User: How does this nanobody sit on its target, a DUF3795 domain-containing protein?

Target: MKMPEKIDNMMFAPCGMNCKLCIKHISKSNPCPGCLIDSPNKTKNALKCKIKKCLETKRVKYCGRCSEFPCKLMKKQDKNYKKRYNYSTLDNAKRITYTGINRIMLEDKLNWECPSCGGIISIQERVCSDCGLNKED

Starting design: QVQLVESGGGLVQPRGSLRLSCAASGFTSEIRAVSWYRQAPGKEREMVSTIGFELGRTNYSDSVKGRFTISRDNAKNTVYLHMNSLKPEDTAVYYCNARLGRSSPWGQGTQVTVSS

Modelled complex:
């Protein structure tokens, strides 16, 4: 999947995940449309997400704007993503307030676009989805 | 930490076959993808093939497509490169690389030589 010229702001998940960089989204078959899109094509994990269910109850769009931030659910998810992928969803969720979503998406395009072919590099695998080239940090 | 050891290299005739192995040890559950790279003398290291662990997606460079196959055996913590229809241009040191969240370790390499 090629990196778009601009990442749609709807791809920013309430928990701080950028769904454009998710391996489930960049799949060739049955791609996840993102956490904020109402669709039957969401992954089982996206459908069962406790954070999204919490936000529906609290009527808050982003965890970074919740009065309870950073809560136990966010800290647990962040610890798992840091350990597995070296990626902080909590830091990203916090950036909504200080950096703004447009800037976050611009930075993510620059950091996660494959320099060889323009494909999307996933946070889970850190290789280009189109050519397989390793992400350099 | 994760250590990677390549094996299966050697001298082979043109149109021959080899199977390279990349055996991983240590905290292998943290590995998210494995790639094979190769470097011929005087040339830059180039990507050969990648397997992603999340969906099992495979990628190949154009120079090896249809001739090489990457696979993994999760029970043995080993990734294979099955090389068929070998050419003299495939002569190189082959390295495996693992993608982890905080690091990207390399193996020591295994030499593949295709006689001319």
């Amino acid at each position: 999947m090629k990196m778009p010229e601009k990442i749609d702001n709807m791809m920013f998940a309430p928990c701080g995940m950028n769904c454009k960089l998710c391996i489930k989204h960049i799949s060739k078959s049955n791609p996840c449309p993102g956490c904020l899109i109402d669709s039957p094509n969401k992954t089982k994990n996206a459908l069962k997400c406790k954070i999204k269910k919490c936000l529906e109850t609290k009527r808050v769009k982003y965890c970074g704007r919740c009065s309870e931030f950073p809560c136990k659910l966010m800290k647990k998810q962040d610890k798992n993503y840091k350990k597995r992928y070296n990626y902080s969803t909590l830091d990203n969720a916090k950036r909504i307030t200080y950096t703004g979503i447009n800037r976050i998406m611009l930075e993510d395009k620059l950091n996660w676009e494959c320099p060889s072919c323009g494909g999307i590099i996933s946070i889970q695998e850190r290789v280009c989805s189109d050519c397989g080239l390793n992400k350099e940090d | 930490q994760v250590q990677l050891v390549e094996s299966g290299g050697g001298l082979v005739q043109p149109r021959g076959s080899l199977r390279l192995s990349c055996a991983a040890s240590g905290f292998t559950s943290e590995i998210r993808a494995v790639s094979w790279y190769r470097q011929a003398p005087g040339k830059e290291r180039e990507m050969v093939s990648t397997i992603g662990f999340e969906l099992g997606r495979t990628n190949y460079s154009d120079s090896v497509k249809g001739r090489f196959t990457i696979s993994r055996d999760n029970a043995k913590n080993t990734v294979y490169l099955h090389m068929n229809s070998l050419k003299p241009e495939d002569t190189a040191v082959y390295y495996c690389n693992a993608r982890l969240g905080r690091s990207s370790p390399w193996g020591q390499g295994t030499q593949v030589t295709v006689s001319s």

Expert: All structures and outcomes here are computed predictions, not laboratory measurements. Numbering runs sequentially along each chain, without an antibody scheme.

The binder's Ala33, Thr50 and Arg99 surround target Val127, while its Ser35, Tyr37 and Asn97 hydrogen-bond to target Asn134. CDR2 grips the backbone of that same target loop and touches a helix at target Ile23. CDR3 also reaches target Asn86.

User: Should Ser35Ile, in CDR1, go into affinity maturation?

Expert: No, predicted binding is far worse. Serine hydrogen-bonds to target Asn134, and the variant has no reliable pose. Isoleucine cannot make that bond and may crowd a polar spot.

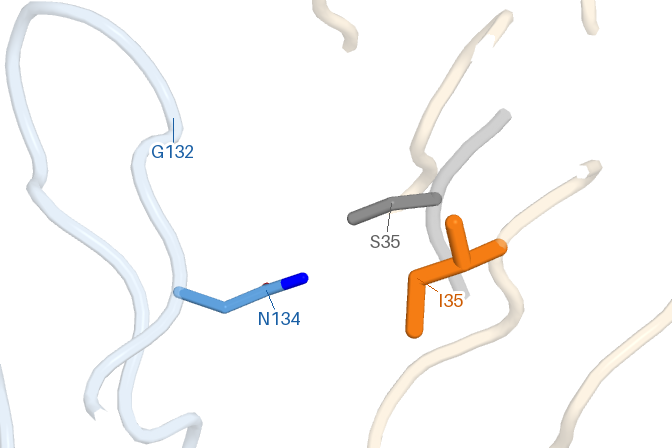
Ser35Ile beside target Gly132 and Asn134, with the old side chain gray, the new one orange and target residues blue. In every panel, a dashed line is a polar contact in that particular model; a bond that most other predictions lack is treated as absent in the text.

User: Where does Leu55His, in CDR2, land relative to the starting design?

Expert: Below it in predicted binding. Leucine rests against target Ile23 and Ser27; with histidine, the binder's placement is uncertain. A polar ring probably suits the target's greasy isoleucine less well.

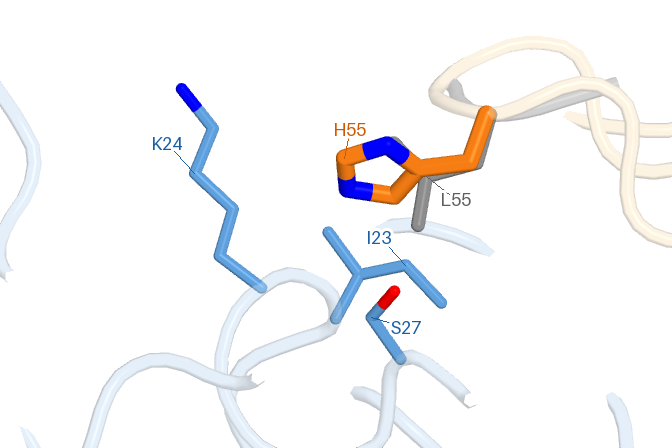
Leu55His near target Ile23, Lys24 and Ser27.

User: Does Arg32Gly, in CDR1, improve binding?

Expert: Yes, predicted binding improves, making this the working design. Arginine lies against target Tyr85, Gln124 and Glu125, but close to the positive target Arg84. Glycine only grazes target Gln124 and Glu125, so relief from repulsion or crowding seems to outweigh the lost packing.

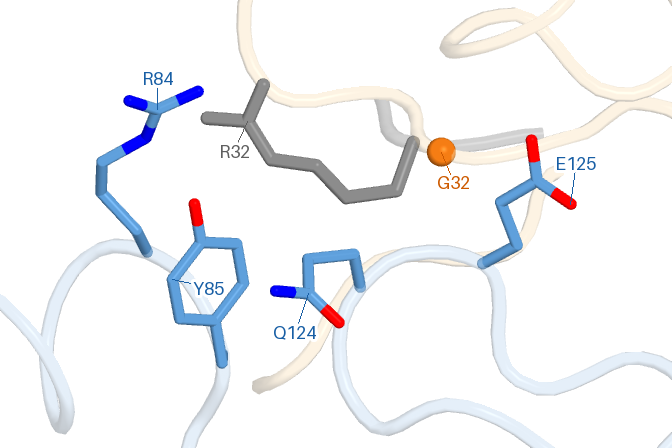
Arg32Gly with target Arg84, Tyr85, Gln124 and Glu125.

User: Should Phe53Asn/Gly101Ser, in CDR2 and CDR3, be carried forward?

Expert: No, expected binding drops sharply. Beforehand, Phe53 brushes target Glu125 and the Gly101 backbone hydrogen-bonds to target Asn86. Afterwards there is no dependable pose, and neither mutation can be blamed alone.

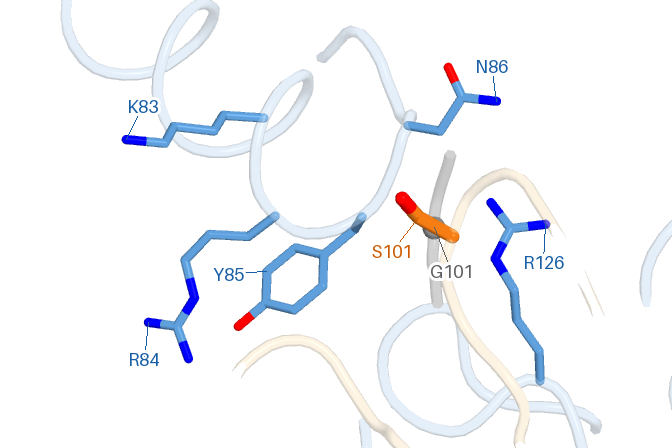
Gly101Ser near target Tyr85, Asn86 and Arg126.

User: Where does Thr50Asn/Gly101Phe land?

Expert: Far below the working design, with no convincing modelled complex. Thr50, in CDR2, touches target Val127 and hydrogen-bonds to the backbone of target Gly132. Asparagine may fail at that double job, or phenylalanine may disturb the bond to target Asn86.

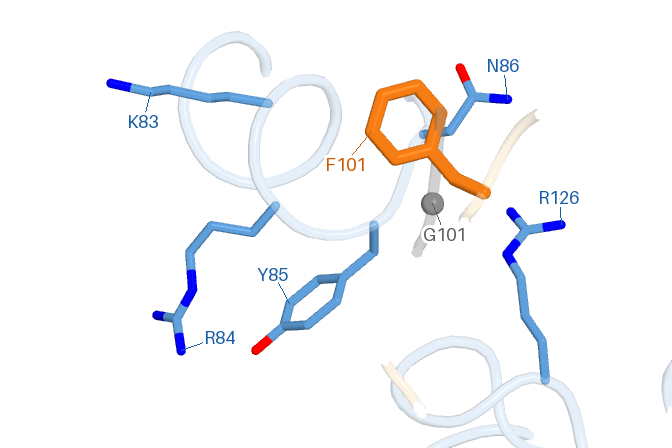
Gly101Phe near target Tyr85, Asn86 and Arg126.

User: Does Asn97Gly/Gly101Ser, both in CDR3, bind better?

Expert: No, predicted binding declines greatly, and the pose is unresolved. Glycine removes the side chain that hydrogen-bonds to target Asn134 and may loosen the base of CDR3, though the serine could also contribute.

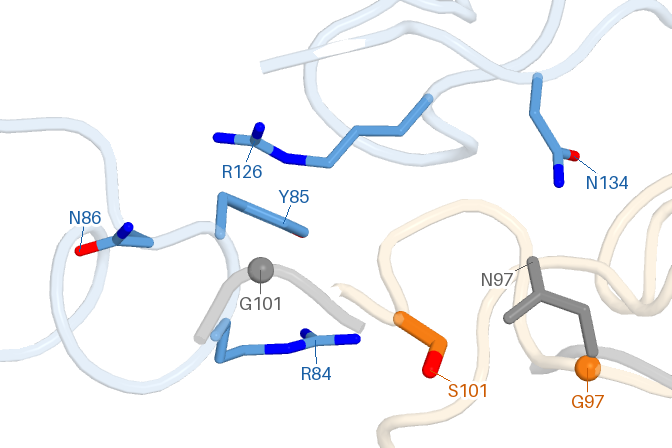
Asn97Gly/Gly101Ser laid onto the earlier pose, with target Asn86 and Asn134.

User: Is Ser35Tyr/Gly101Ser worth keeping?

Expert: No, it is predicted to undermine binding severely, leaving no credible pose. Tyrosine, like isoleucine, is much bulkier than the serine that bonds to target Asn134. Crowding would fit both results, although this pair does not isolate it.

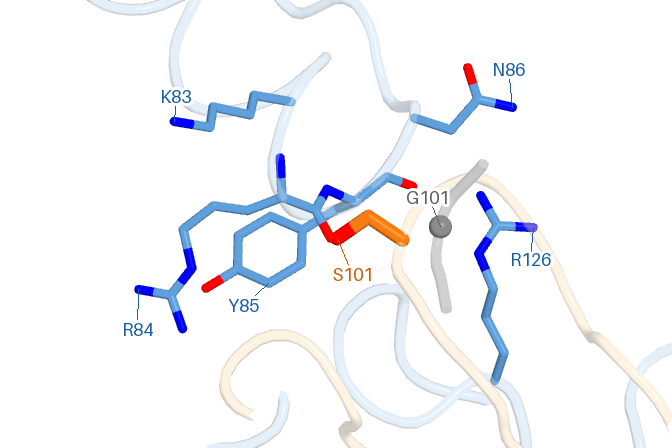
Gly101Ser laid onto the earlier pose, near target Tyr85 and Asn86.

User: How does Arg99His/Gly101Tyr compare with the working design?

Expert: It lands far below in predicted binding, without a settled pose. Arg99, in CDR3, lies along target Val127 and Asn134 and hydrogen-bonds to the backbone of target Arg126 and Lys135. Histidine probably lacks that reach, and tyrosine may not fit where glycine meets target Asn86.

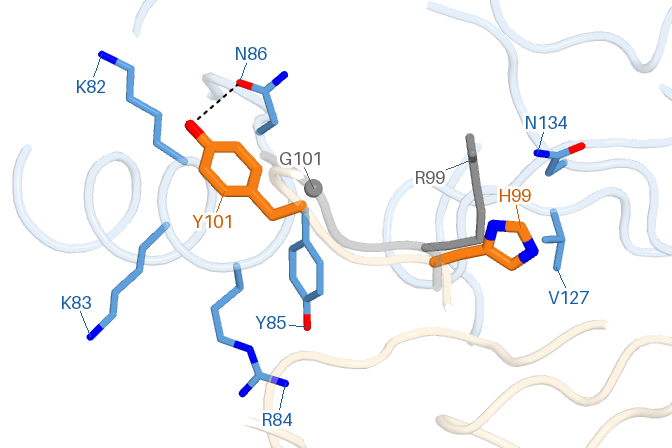
Arg99His/Gly101Tyr with target Asn86, Val127 and Asn134.

User: Does Arg57Tyr/Gly101Lys strengthen binding?

Expert: No, computed binding is much weaker, and no clear pose emerges. Arg57, in CDR2, hydrogen-bonds to the backbone of target Ser129. Losing that bond could matter, as could adding a long, positive side chain near the basic target Lys83 and Arg84.

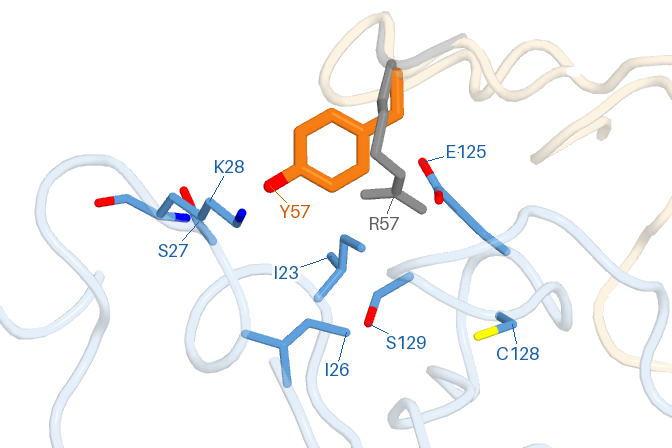
Arg57Tyr laid onto the earlier pose, with target Ile26, Lys28 and Ser129.

User: Should Asn97Arg/Gly101Ser go into affinity maturation?

Expert: Yes, it is predicted to boost binding and becomes the working design. Arg97 trades asparagine's hydrogen bond for packing against target Asn134 and a salt bridge with target Glu136. Ser101 leans on target Tyr85 and Asn86 in place of glycine's backbone bond.

Binder Arg99 gains a salt bridge with target Asp137, though it nears the positive target Arg126. Binder Ser104 replaces Ser35 and Tyr37 in bonding to target Asn134. Only position 97 separates this variant from Asn97Gly/Gly101Ser, so arginine clearly outdoes glycine there, plausibly by reaching the target's acidic tail.

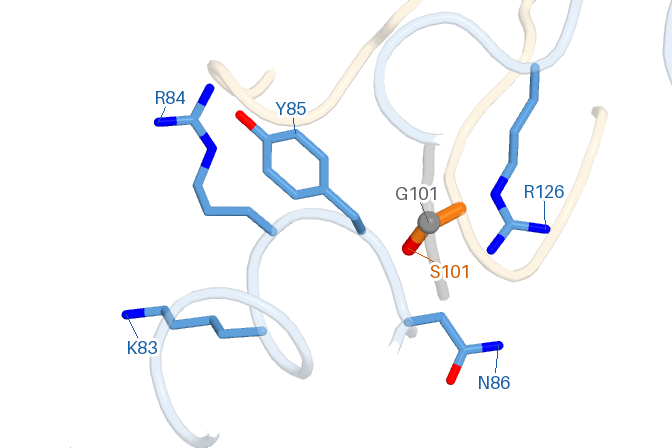
Gly101Ser beside target Tyr85, Asn86 and Arg126.

User: Where does Gly32Tyr land?

Expert: Far below the working design in predicted binding. Glycine's light touch on target Gln124 and Glu125 gives way to an uncertain pose. Since arginine also trails glycine, this position probably needs little bulk or a flexible backbone.

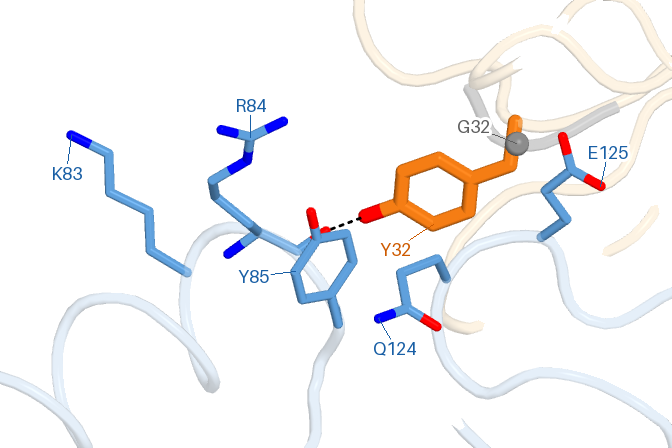
Gly32Tyr with target Arg84, Tyr85, Gln124 and Glu125.

User: Does Ala98Gln, in CDR3, improve binding?

Expert: No, predicted binding is far poorer. Alanine just skims target Asn134, and glutamine makes no lasting target contact. The pose shifts: binder Glu30 gains a salt bridge with target Arg84, but binder Ala33 and Thr50 leave target Val127, and Thr50 loses its bond to target Gly132. The larger side chain may act indirectly, by reshaping the binder's loops.

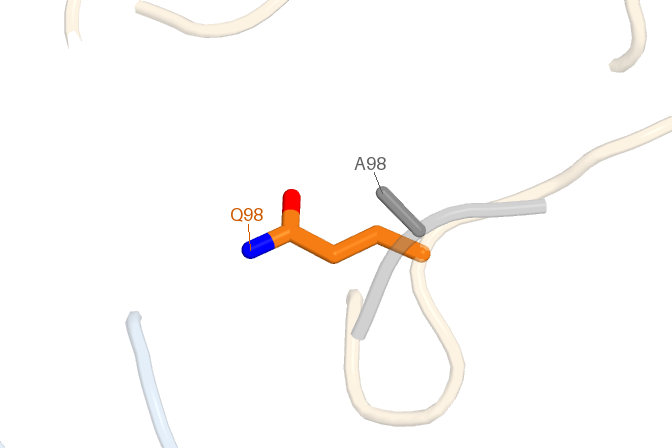
Ala98Gln with the old binder laid onto the new pose, and no target residue near enough to draw.

User: Should Ser101Ile be carried forward?

Expert: No, modelled binding falls steeply. Serine fits against target Tyr85 and Asn86, whereas isoleucine yields no trustworthy complex. Its branched, nonpolar side chain is probably too large here.

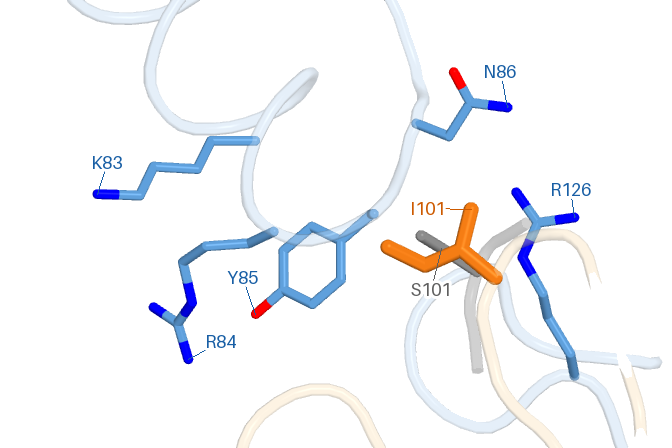
Ser101Ile near target Tyr85, Asn86 and Arg126.

User: Where does Ser101Asp land?

Expert: Far below the working design in expected binding. Serine's fit against target Tyr85 and Asn86 gives way to an unresolved pose. Nearby target Lys83, Arg84 and Arg126 might seem to invite a negative charge, so size may matter more.

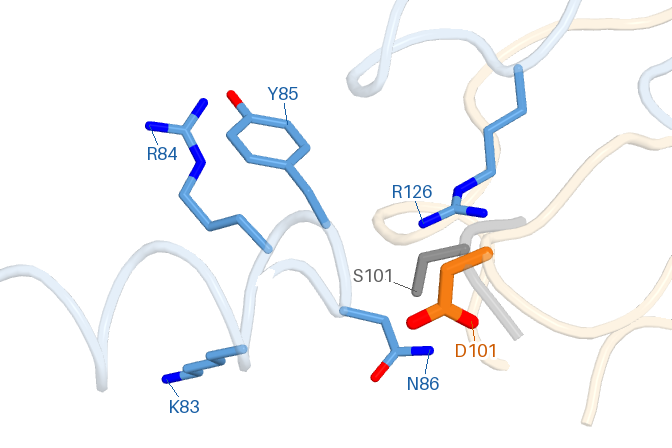
Ser101Asp with target Lys83, Arg84, Tyr85, Asn86 and Arg126.

User: Does Glu30Asp/Arg97Asn bind better?

Expert: No, predicted binding declines. Position 30, in CDR1, has no persistent target contact with either residue. Binder Asn97, Ser35 and Tyr37 regain their hydrogen bonds to target Asn134, but the salt bridge with target Glu136 disappears. That loss is a plausible cause, though an indirect effect of Asp30 remains possible.

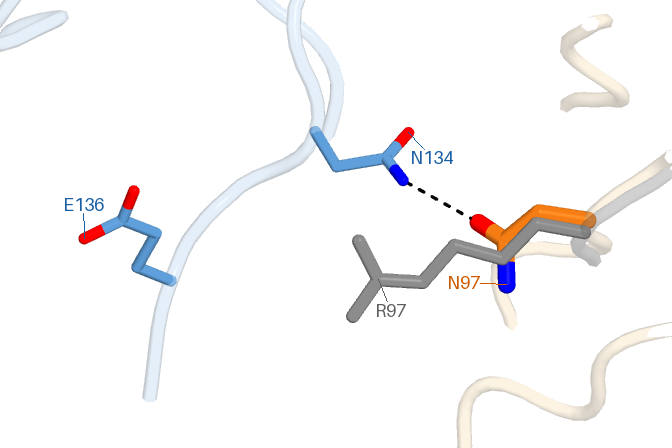
Arg97Asn with target Asn134 and Glu136.

User: Is Ala33Ser/Arg97Asn worth keeping?

Expert: No, computed binding is far weaker. Ser33, in CDR1, keeps alanine's contact with target Val127 and adds a hydrogen bond to the backbone of target Glu125. However, Asn97 again swaps the salt bridge for a bond to target Asn134, and binder Arg99 comes off target Val127. The new hydrogen bonds apparently do not compensate, though the contacts do not fully explain so large a drop.

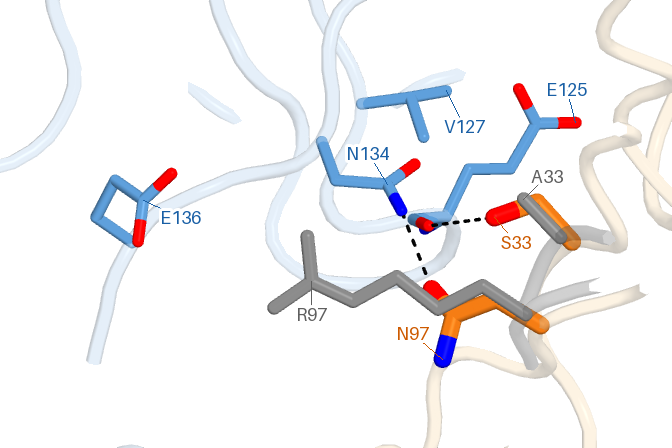
Ala33Ser/Arg97Asn with target Glu125, Val127, Asn134 and Glu136.

User: Where does Asn59Lys/Ser101Gly land?

Expert: Above the working design in predicted binding, so it takes over. In CDR2, Asn59 hydrogen-bonds to the backbone of target Asp130. Lysine instead bonds to the backbone of target Ser129 and lies along target Asp130, Cys131 and Gly132, despite nearing the positive target Lys28. Gly101 restores the backbone bond to target Asn86.

Binder Ser35 and Tyr37 bond to target Asn134 again, while binder Arg57 and Ser104 lose their hydrogen bonds to the target. Neither mutation can take sole credit.

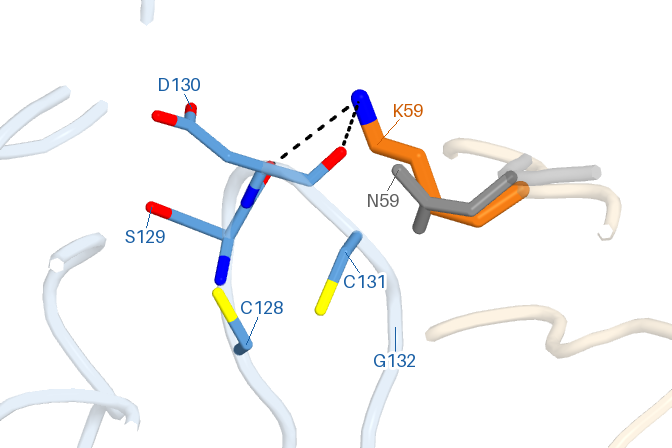
Asn59Lys with target Ser129, Asp130, Cys131 and Gly132.

User: Which design comes out best, and what does this target want?

Expert: The best carries Arg32Gly/Asn59Lys/Asn97Arg. It has a confidently modelled interface and is predicted to bind far better than the start.

Final design: QVQLVESGGGLVQPRGSLRLSCAASGFTSEIGAVSWYRQAPGKEREMVSTIGFELGRTKYSDSVKGRFTISRDNAKNTVYLHMNSLKPEDTAVYYCRARLGRSSPWGQGTQVTVSS

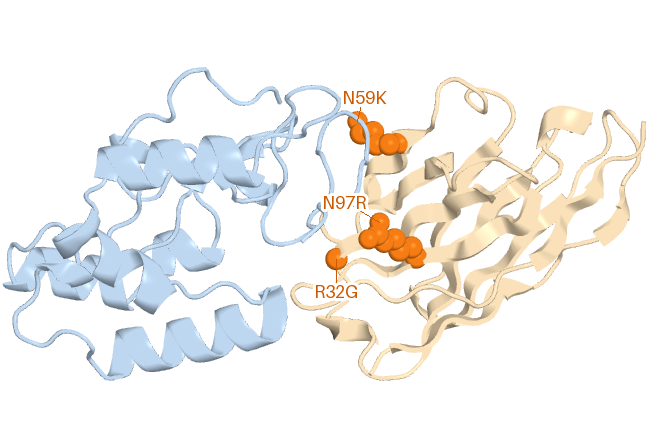
The final complex, with the target pale blue, the binder pale orange and side chains that differ from the start as orange spheres.

The predictions favor a binder that grips the target's C-terminal loop. Binder Ala33, Thr50 and Arg99 enclose target Val127, while binder Ser35 and Tyr37 offer hydroxyls to target Asn134. Long, positive side chains suit positions 97 and 99, where arginines pair with target Glu136 and Asp137. In CDR2, nonpolar Leu55 suits target Ile23, and Lys59 fits along the target loop, at least when paired with Gly101.

They also favor keeping several binder positions small: glycine at 32, serine at 35, alanine at 98, and glycine or serine at 101. They disfavor bulk at those sites, and extra hydrogen bonds gained at the expense of the salt bridge to target Glu136 or the packing around target Val127.